# Designing a minibinder against a Coat F domain-containing protein

The target was a Coat F domain-containing protein from Eubacteriales, or possibly one domain of it.

Target sequence: MQEQAMVTDALNSINNGIKSLSDMITQTDNQELRQTLQQMRNQSETCQYELYTIAKSKNYYQPAKQVSQQEIADVKNTINSIVSQ

Starting binder sequence: MSLIEKRLEEFYEQREKDFEEFARLAREKLKEGEADEETVEEYIEQVRFIMVDLSDDLKDVVKKLAQ

Predicted starting complex, target first:
């Protein structure tokens, strides 16, 4: 199995896991368990971004849609205007 | 071992540890709420599949590539 296929499968698995943890969180009433699931989801999101960044640098993974740098700058400028007010 | 394989291994090891602690807490806290044991174990099994079973499949693939 090629490294690209392994990385793509890992990213898809992590992405699906984050979604599934969110579902479990909404079904959990106990506060301590809910917070534990949220921490597990946060750690998964951190790992997902790190792996995604490495995979993107190697051209292994392309999201269906990428946000341009101009779109990001536009959002940042809008947020900065609001916060400065 | 590549940087990617190392990062994945560290992530999966941490997920197994996190799941074991979650399972311990879930049994403790849900039994305090008088949840029936079958319901508690079904809940834990859903989280186990998310955190561990998918990771085990990927670990097997990583092990084959590291040979």
């Amino acid at each position: 199995m090629q490294e690209q296929a392994m990385v793509t499968d890992a990213l898809n698995s992590i992405n699906n896991g984050i979604k599934s943890l969110s579902d479990m969180i909404t079904q959990t009433d106990n506060q301590e368990l809910r917070q534990t699931l949220q921490q597990m989801r946060n750690q998964s999101e951190t790992c997902q971004y790190e792996l995604y960044t490495i995979a993107k640098s190697k051209n292994y993974y392309q999201p269906a849609k990428q946000v341009s740098q101009q779109e990001i700058a536009d959002v940042k400028n809008t947020i900065n205007s609001i916060v400065s007010q | 071992m590549s940087l990617i394989e190392k990062r994945l291994e560290e992530f999966y090891e941490q997920r197994e540890k996190d799941f074991e602690e979650f399972a311990r807490l879930a049994r403790e806290k849900l039994k305090e709420g008088e949840a029936d044991e079958e319901t508690v174990e079904e809940y834990i099994e859903q989280v186990r599949f998310i955190m561990v079973d998918l990771s085990d499949d990927l670990k097997d693939v990583v092990k084959k590539l590291a040979q």

All structures and outcomes here were computed, and none was confirmed by experiment.

## The middle of the interface

The model suggested that D18S/L30K, the first trial, left affinity for the target lower than before. On binder helix 1, D18 had only grazed target M40 and Q43, and serine made a hydrogen bond to Q43. Position 30 made no lasting contact as either residue. The binder shifted, however, and its I4, F11 and V47 came away from target K58, I14 and L37, respectively. That lost packing may have outweighed the gains, though neither replacement could be blamed alone. Both were dropped.

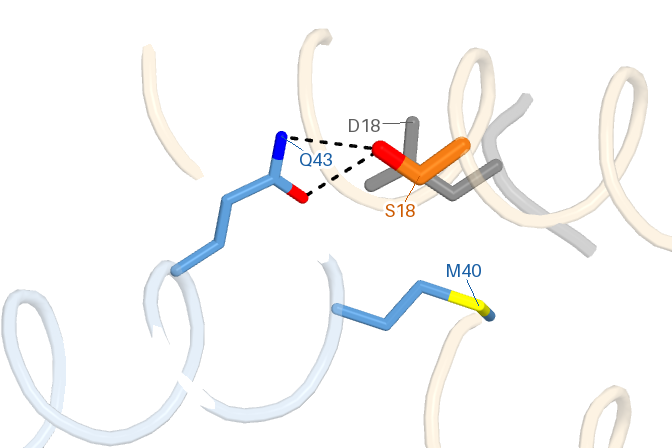
D18S beside target M40 and Q43, with the old side chain in gray, the new one in orange and target residues in blue. Each close-up shows one of several predicted models, with close polar atoms joined by dashes; the description keeps to bonds found in a majority of the models.

Put simply, Y43F/L58Y was predicted to make the binder stick less tightly. On binder helix 2, Y43 had rested against target M24 and T28 and hydrogen bonded to T28. Phenylalanine, lacking the hydroxyl, kept M24 but traded T28 for L33 and L37. Further along, binder L58 had lain across target D9, A10 and S13, whereas tyrosine merely brushed M6. Either loss could have mattered, and the starting design remained the parent sequence.

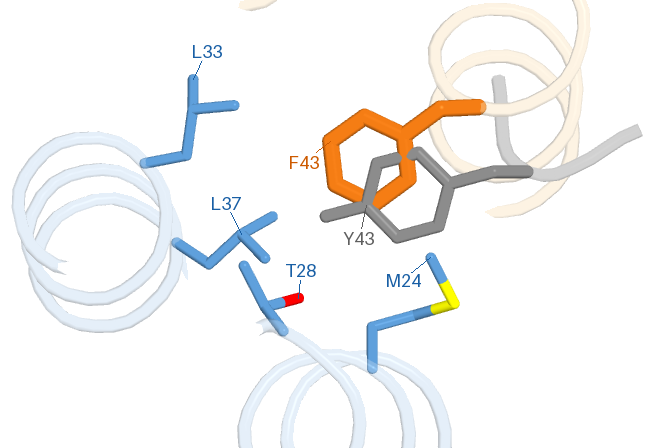
Y43F with target M24, T28, L33 and L37.

With I50L in place, the binder was predicted to fall far short of the parent sequence. I50, in the middle of helix 2, had fitted against target G17, S20, L21 and M24. Glycine leaves a hollow in a helix surface, and moving the side chain's branch outward by one carbon may have spoiled the fit there. The variant could not be placed reliably on the target, so this remained an inference.

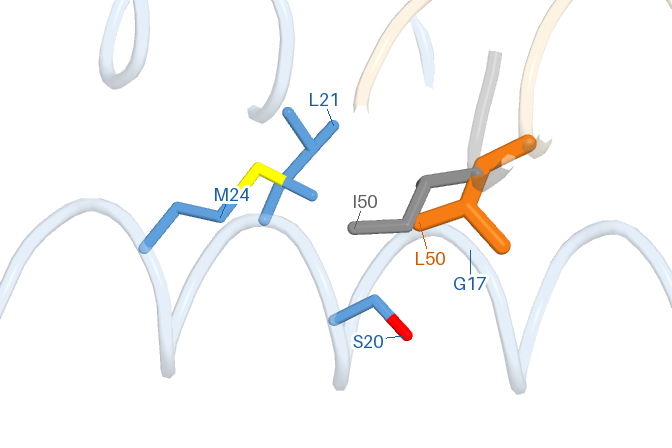
I50L with target G17, S20, L21 and M24.

The binder bearing Y43F alone did far worse than the parent sequence in the prediction, and its placement was uncertain. Only the hydroxyl that had bonded to target T28 was removed, which suggested that this polar tip helped to position helix 2. The contacts did not explain why the penalty had been milder alongside L58Y.

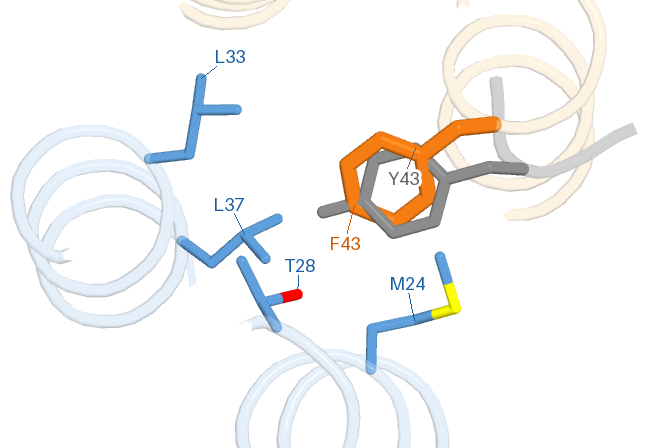
The single replacement Y43F among target M24, T28, L33 and L37.

The modelled interaction of the I50W variant lost a great deal of strength against the parent sequence. Again no trustworthy arrangement emerged. An indole was probably too bulky for the site around target G17 and L21, but since leucine had also failed, shape seemed to matter as well as volume. Binder I50 stayed.

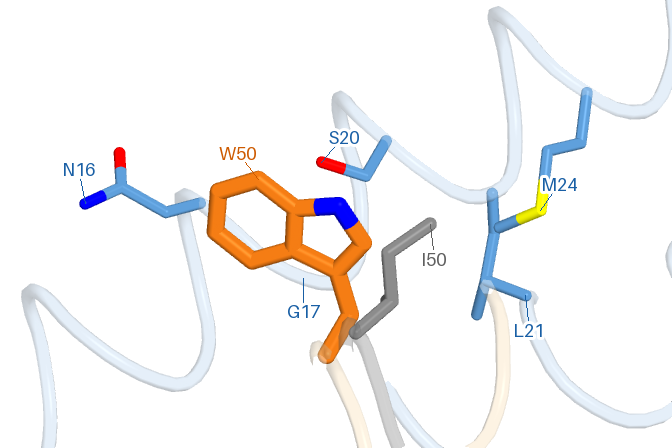
I50W with target N16, G17, S20, L21 and M24.

## The end of helix 2 and the face of helix 1

The model suggested that V62G raised affinity for the target. V62, near the end of binder helix 2, had touched target M6, while glycine had no stable partner. The binder settled into a different position, where its F11 reached target T46, R15 hydrogen bonded to target Q43 and L58 met target C47. Removing the side chain may have allowed this adjustment, despite glycine's usual cost in a helix. The packing lost in the first trial was lost here too, so that loss alone could not account for the earlier result. V62G was carried forward.

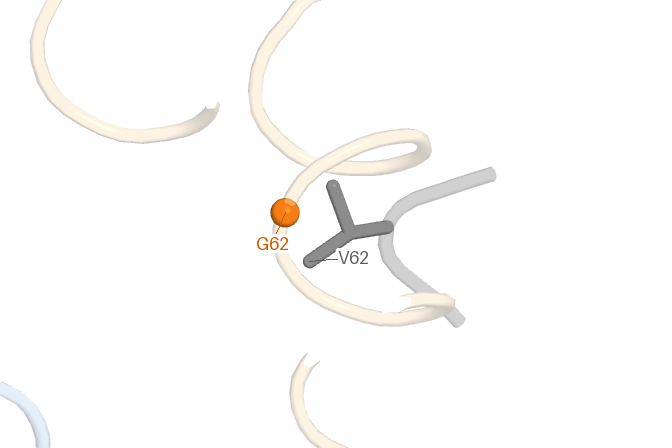
V62G, with the old binder laid onto the new pose and no target residue close enough to draw.

A26L, put simply, was expected to loosen the binder's hold greatly. On helix 1, alanine had just skimmed target L33, and leucine pressed against it. Meanwhile binder K29 lost its packing with target N30, and distant L65 lost target K58. The larger side chain may have acted as a wedge where the chains needed to approach closely. Alanine was retained.

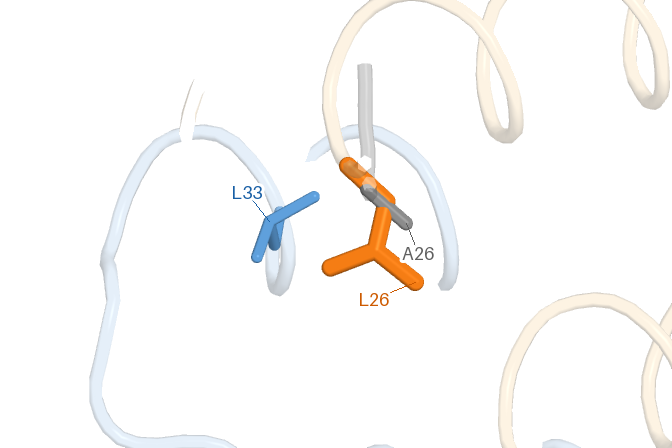
A26L beside target L33.

With F11H in place, the binder outperformed the parent sequence in the model. On helix 1, F11 had lain against target T46, C47 and E50. Histidine kept those neighbours and added hydrogen bonds to target Q43 and E50, although binder I4 slipped off target I54. This patch was largely polar, and imidazole probably suited it by offering a flat ring that could also donate and accept hydrogen bonds. F11H joined V62G in the parent sequence.

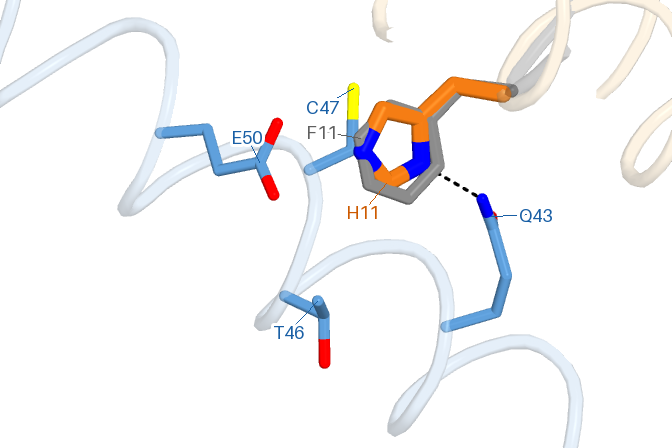
F11H with target Q43, T46, C47 and E50.

The binder bearing R15E/L54R was predicted to underperform the parent sequence. R15, a turn beyond H11, had hydrogen bonded to target Q43 and S44, but the shorter, acidic glutamate scarcely reached S44. On helix 2, R54 touched target S13 as leucine had. The binder moved, and H11 lost its bonds to target Q43 and E50. Disruption of this polar network was a plausible cause, though the trial did not separate the replacements. Neither was kept.

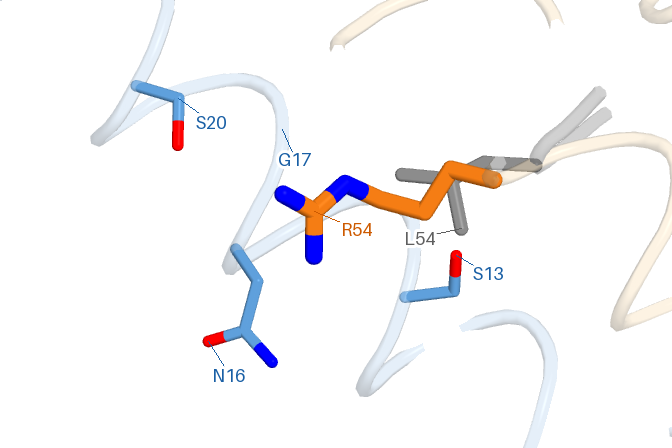
L54R with target S13, N16, G17 and S20.

The computed interaction of the K64P variant was weaker than that of the parent sequence. K64, near the binder's C terminus, had leaned on target E3 and M6, and proline held neither. Proline also lacks the amide hydrogen needed within a helix, so it may have distorted the end of helix 2. Binder H11 and R15 both lost their bonds to target Q43 as well. The lysine stayed.

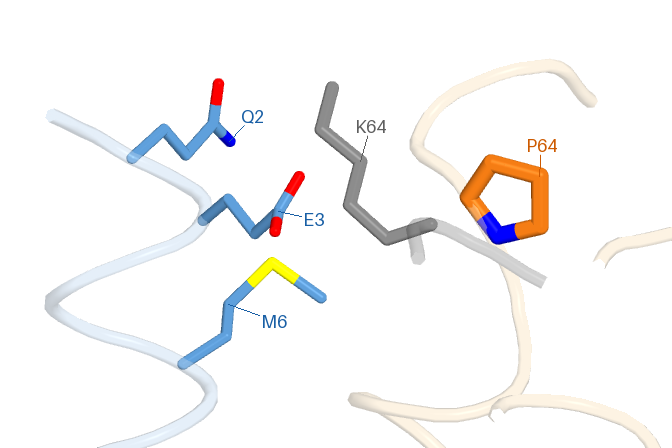
K64P with target Q2, E3 and M6.

According to the model, R15K/A35I left affinity higher than before. Lysine kept arginine's hydrogen bond to target S44, gave up Q43 and lay against C47. In the binder's loop, A35 had made no persistent contact, and isoleucine lightly touched target L33. Binder I4, Y43 and L65 gained packing with target I54, L33 and V7, respectively, while H11 lost its bond to target Q43. Better hydrophobic contact along the interface may have been responsible, but neither replacement could take the credit alone. Both entered the parent sequence.

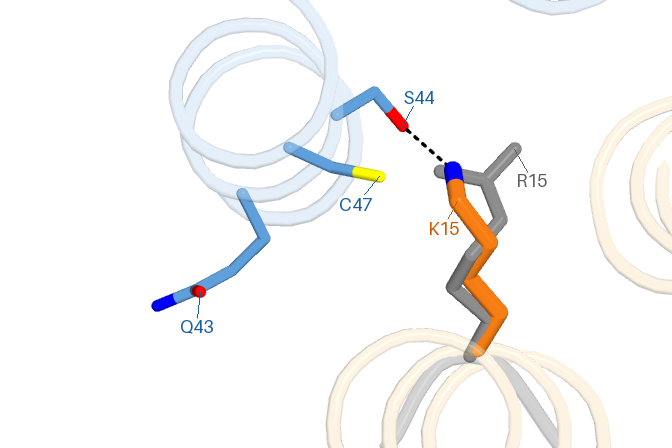
R15K with target Q43, S44 and C47.

## The flanks and tips of the interface

In plain terms, K64E was predicted to make the binder stick less tightly. Glutamate still lay against target E3 and M6, but it put a negative charge beside E3, where lysine had offered a positive one. Neighbouring binder L65 also lost target V7 and I54. Repulsion probably disturbed this end of helix 2, and the replacement was discarded.

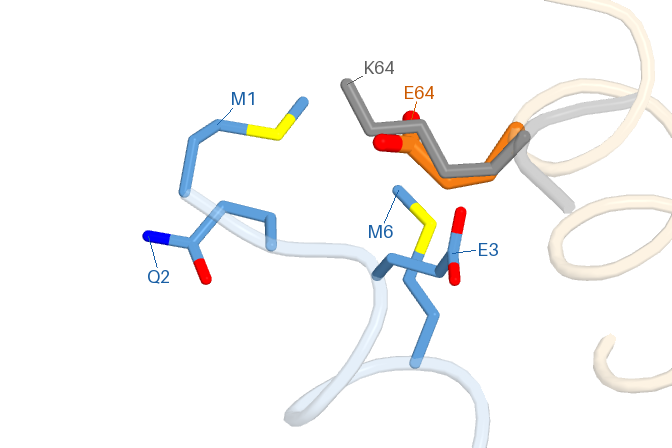
K64E with target M1, Q2, E3 and M6.

With L54I in place, the binder roughly matched the parent sequence in predicted affinity. On helix 2, isoleucine kept leucine's contact with target S13 and added I14. Binder D57 gained a hydrogen bond to target S13, while Y43 lost its bond to target T28. Gains and losses apparently balanced, which also suggested that the T28 bond was not indispensable in this setting. L54 was retained.

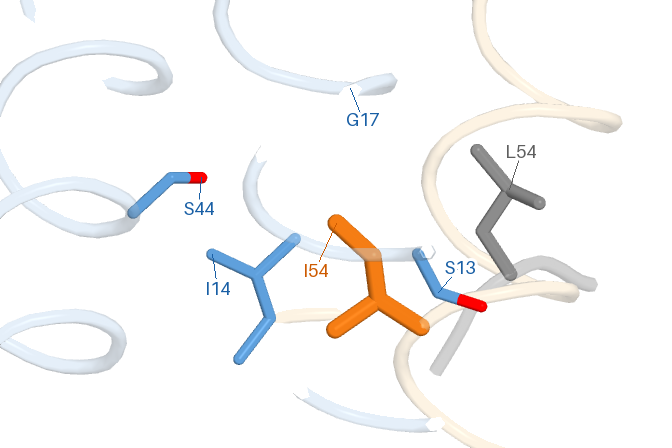
L54I with target S13, I14, G17 and S44.

The binder bearing L25V fell far below the parent sequence in the prediction. Toward the loop end of helix 1, valine touched target E32 and L33 just as leucine had. Around it, however, binder K29 lost target L33, Y43 lost its bond to target T28, and binder E28 came close to the similarly charged target E32. The shorter, β-branched valine is less comfortable in a helix and may have altered how this end sat. It was not adopted.

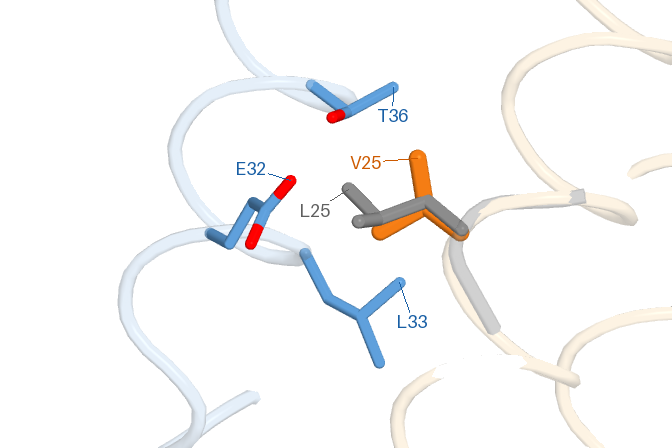
L25V with target E32, L33 and T36.

The modelled interaction of the D18V/L25V variant was also far weaker than that of the parent sequence. V18 lay against target M40 as aspartate had, and V25 kept target E32 and L33. New hydrogen bonds formed to target Q43, but binder Y43 lost its bond to the target Q27 backbone and its contact with L33. Given the preceding trial, L25V could have accounted for the drop, and a hydrophobic partner for M40 did not rescue it. The pair was dropped.

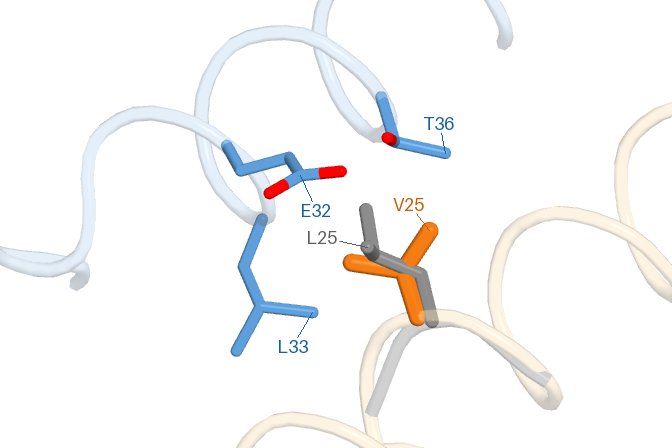
L25V in the D18V/L25V variant, with target E32, L33 and T36.

The model suggested that Y43L/K64A lowered affinity. Binder Y43 had packed against target M24 and L33 while hydrogen bonding to T28 and the Q27 backbone. Leucine could make neither bond and only grazed M24, T28 and L33. Binder A64 still touched target E3 and M6, but without a complementary charge. The contacts pointed more toward position 43, although the effects were not isolated. The parent sequence stood.

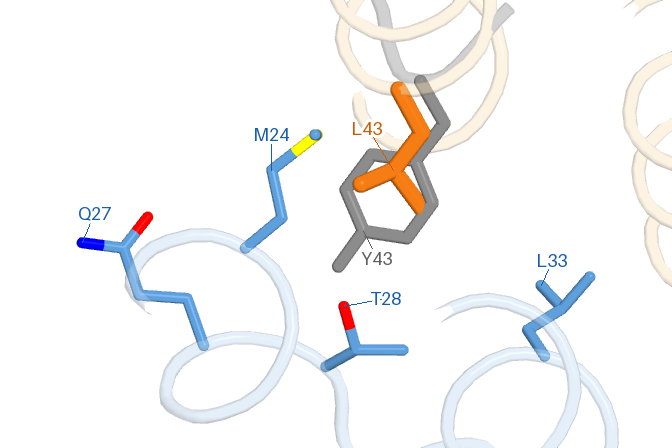
Y43L with target M24, Q27, T28 and L33.

Put simply, L65F was predicted to make the binder stick far less tightly. At the end of helix 2, L65 had nestled among target E3, V7, I54 and K58. Phenylalanine lost I54, and further away binder Y43 lost its bond to target T28 and V47 left target M40. The rigid ring may have fitted poorly and displaced the helix, though the contacts only partly explained so large a drop. Leucine was kept.

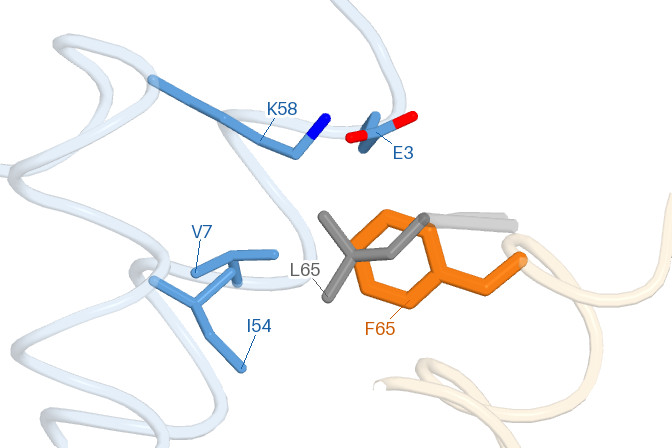
L65F with target E3, V7, I54 and K58.

## The whole interface

The best design carried F11H/R15K/A35I/V62G. It was predicted to bind far better than the starting design, and its interface was modelled with confidence.

Final binder sequence: MSLIEKRLEEHYEQKEKDFEEFARLAREKLKEGEIDEETVEEYIEQVRFIMVDLSDDLKDVGKKLAQ

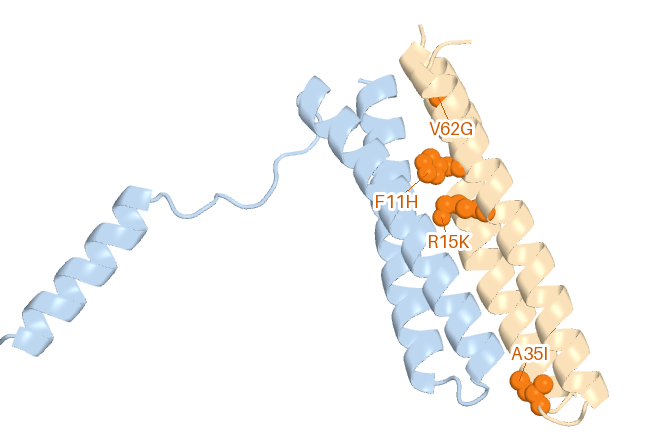
The whole final complex, with the target in pale blue, the binder in pale orange and side chains that differ from the start as orange spheres.

The predictions favored two binder helices with closely fitted hydrophobic side chains: isoleucine at 50 against target G17, S20 and L21, leucine at 25 and a small alanine at 26 near target L33, and leucine at 65 between target V7 and I54. Binder F22, V47 and M51 covered the patch around target M40, while R7 and K29 formed salt bridges with target E50 and E32, though none of these was varied.

At polar sites, the predictions favored side chains that could both pack and make polar interactions: tyrosine at 43 beside target Q27 and T28, histidine at 11 beside target E50, and lysine at 64 near target E3. Lysine at 15, bonded to target S44, was favored together with isoleucine at 35. Glycine was preferred to valine at 62, apparently because it let the binder reseat.

The replacements to avoid, by the same predictions, were altered branching at 25 or 50, extra bulk at 26, 50 or 65, loss of the tyrosine at 43, and proline or a negative charge at 64. Some of the largest predicted losses came from replacements that looked conservative, so fit appeared to count for more than hydrophobicity alone.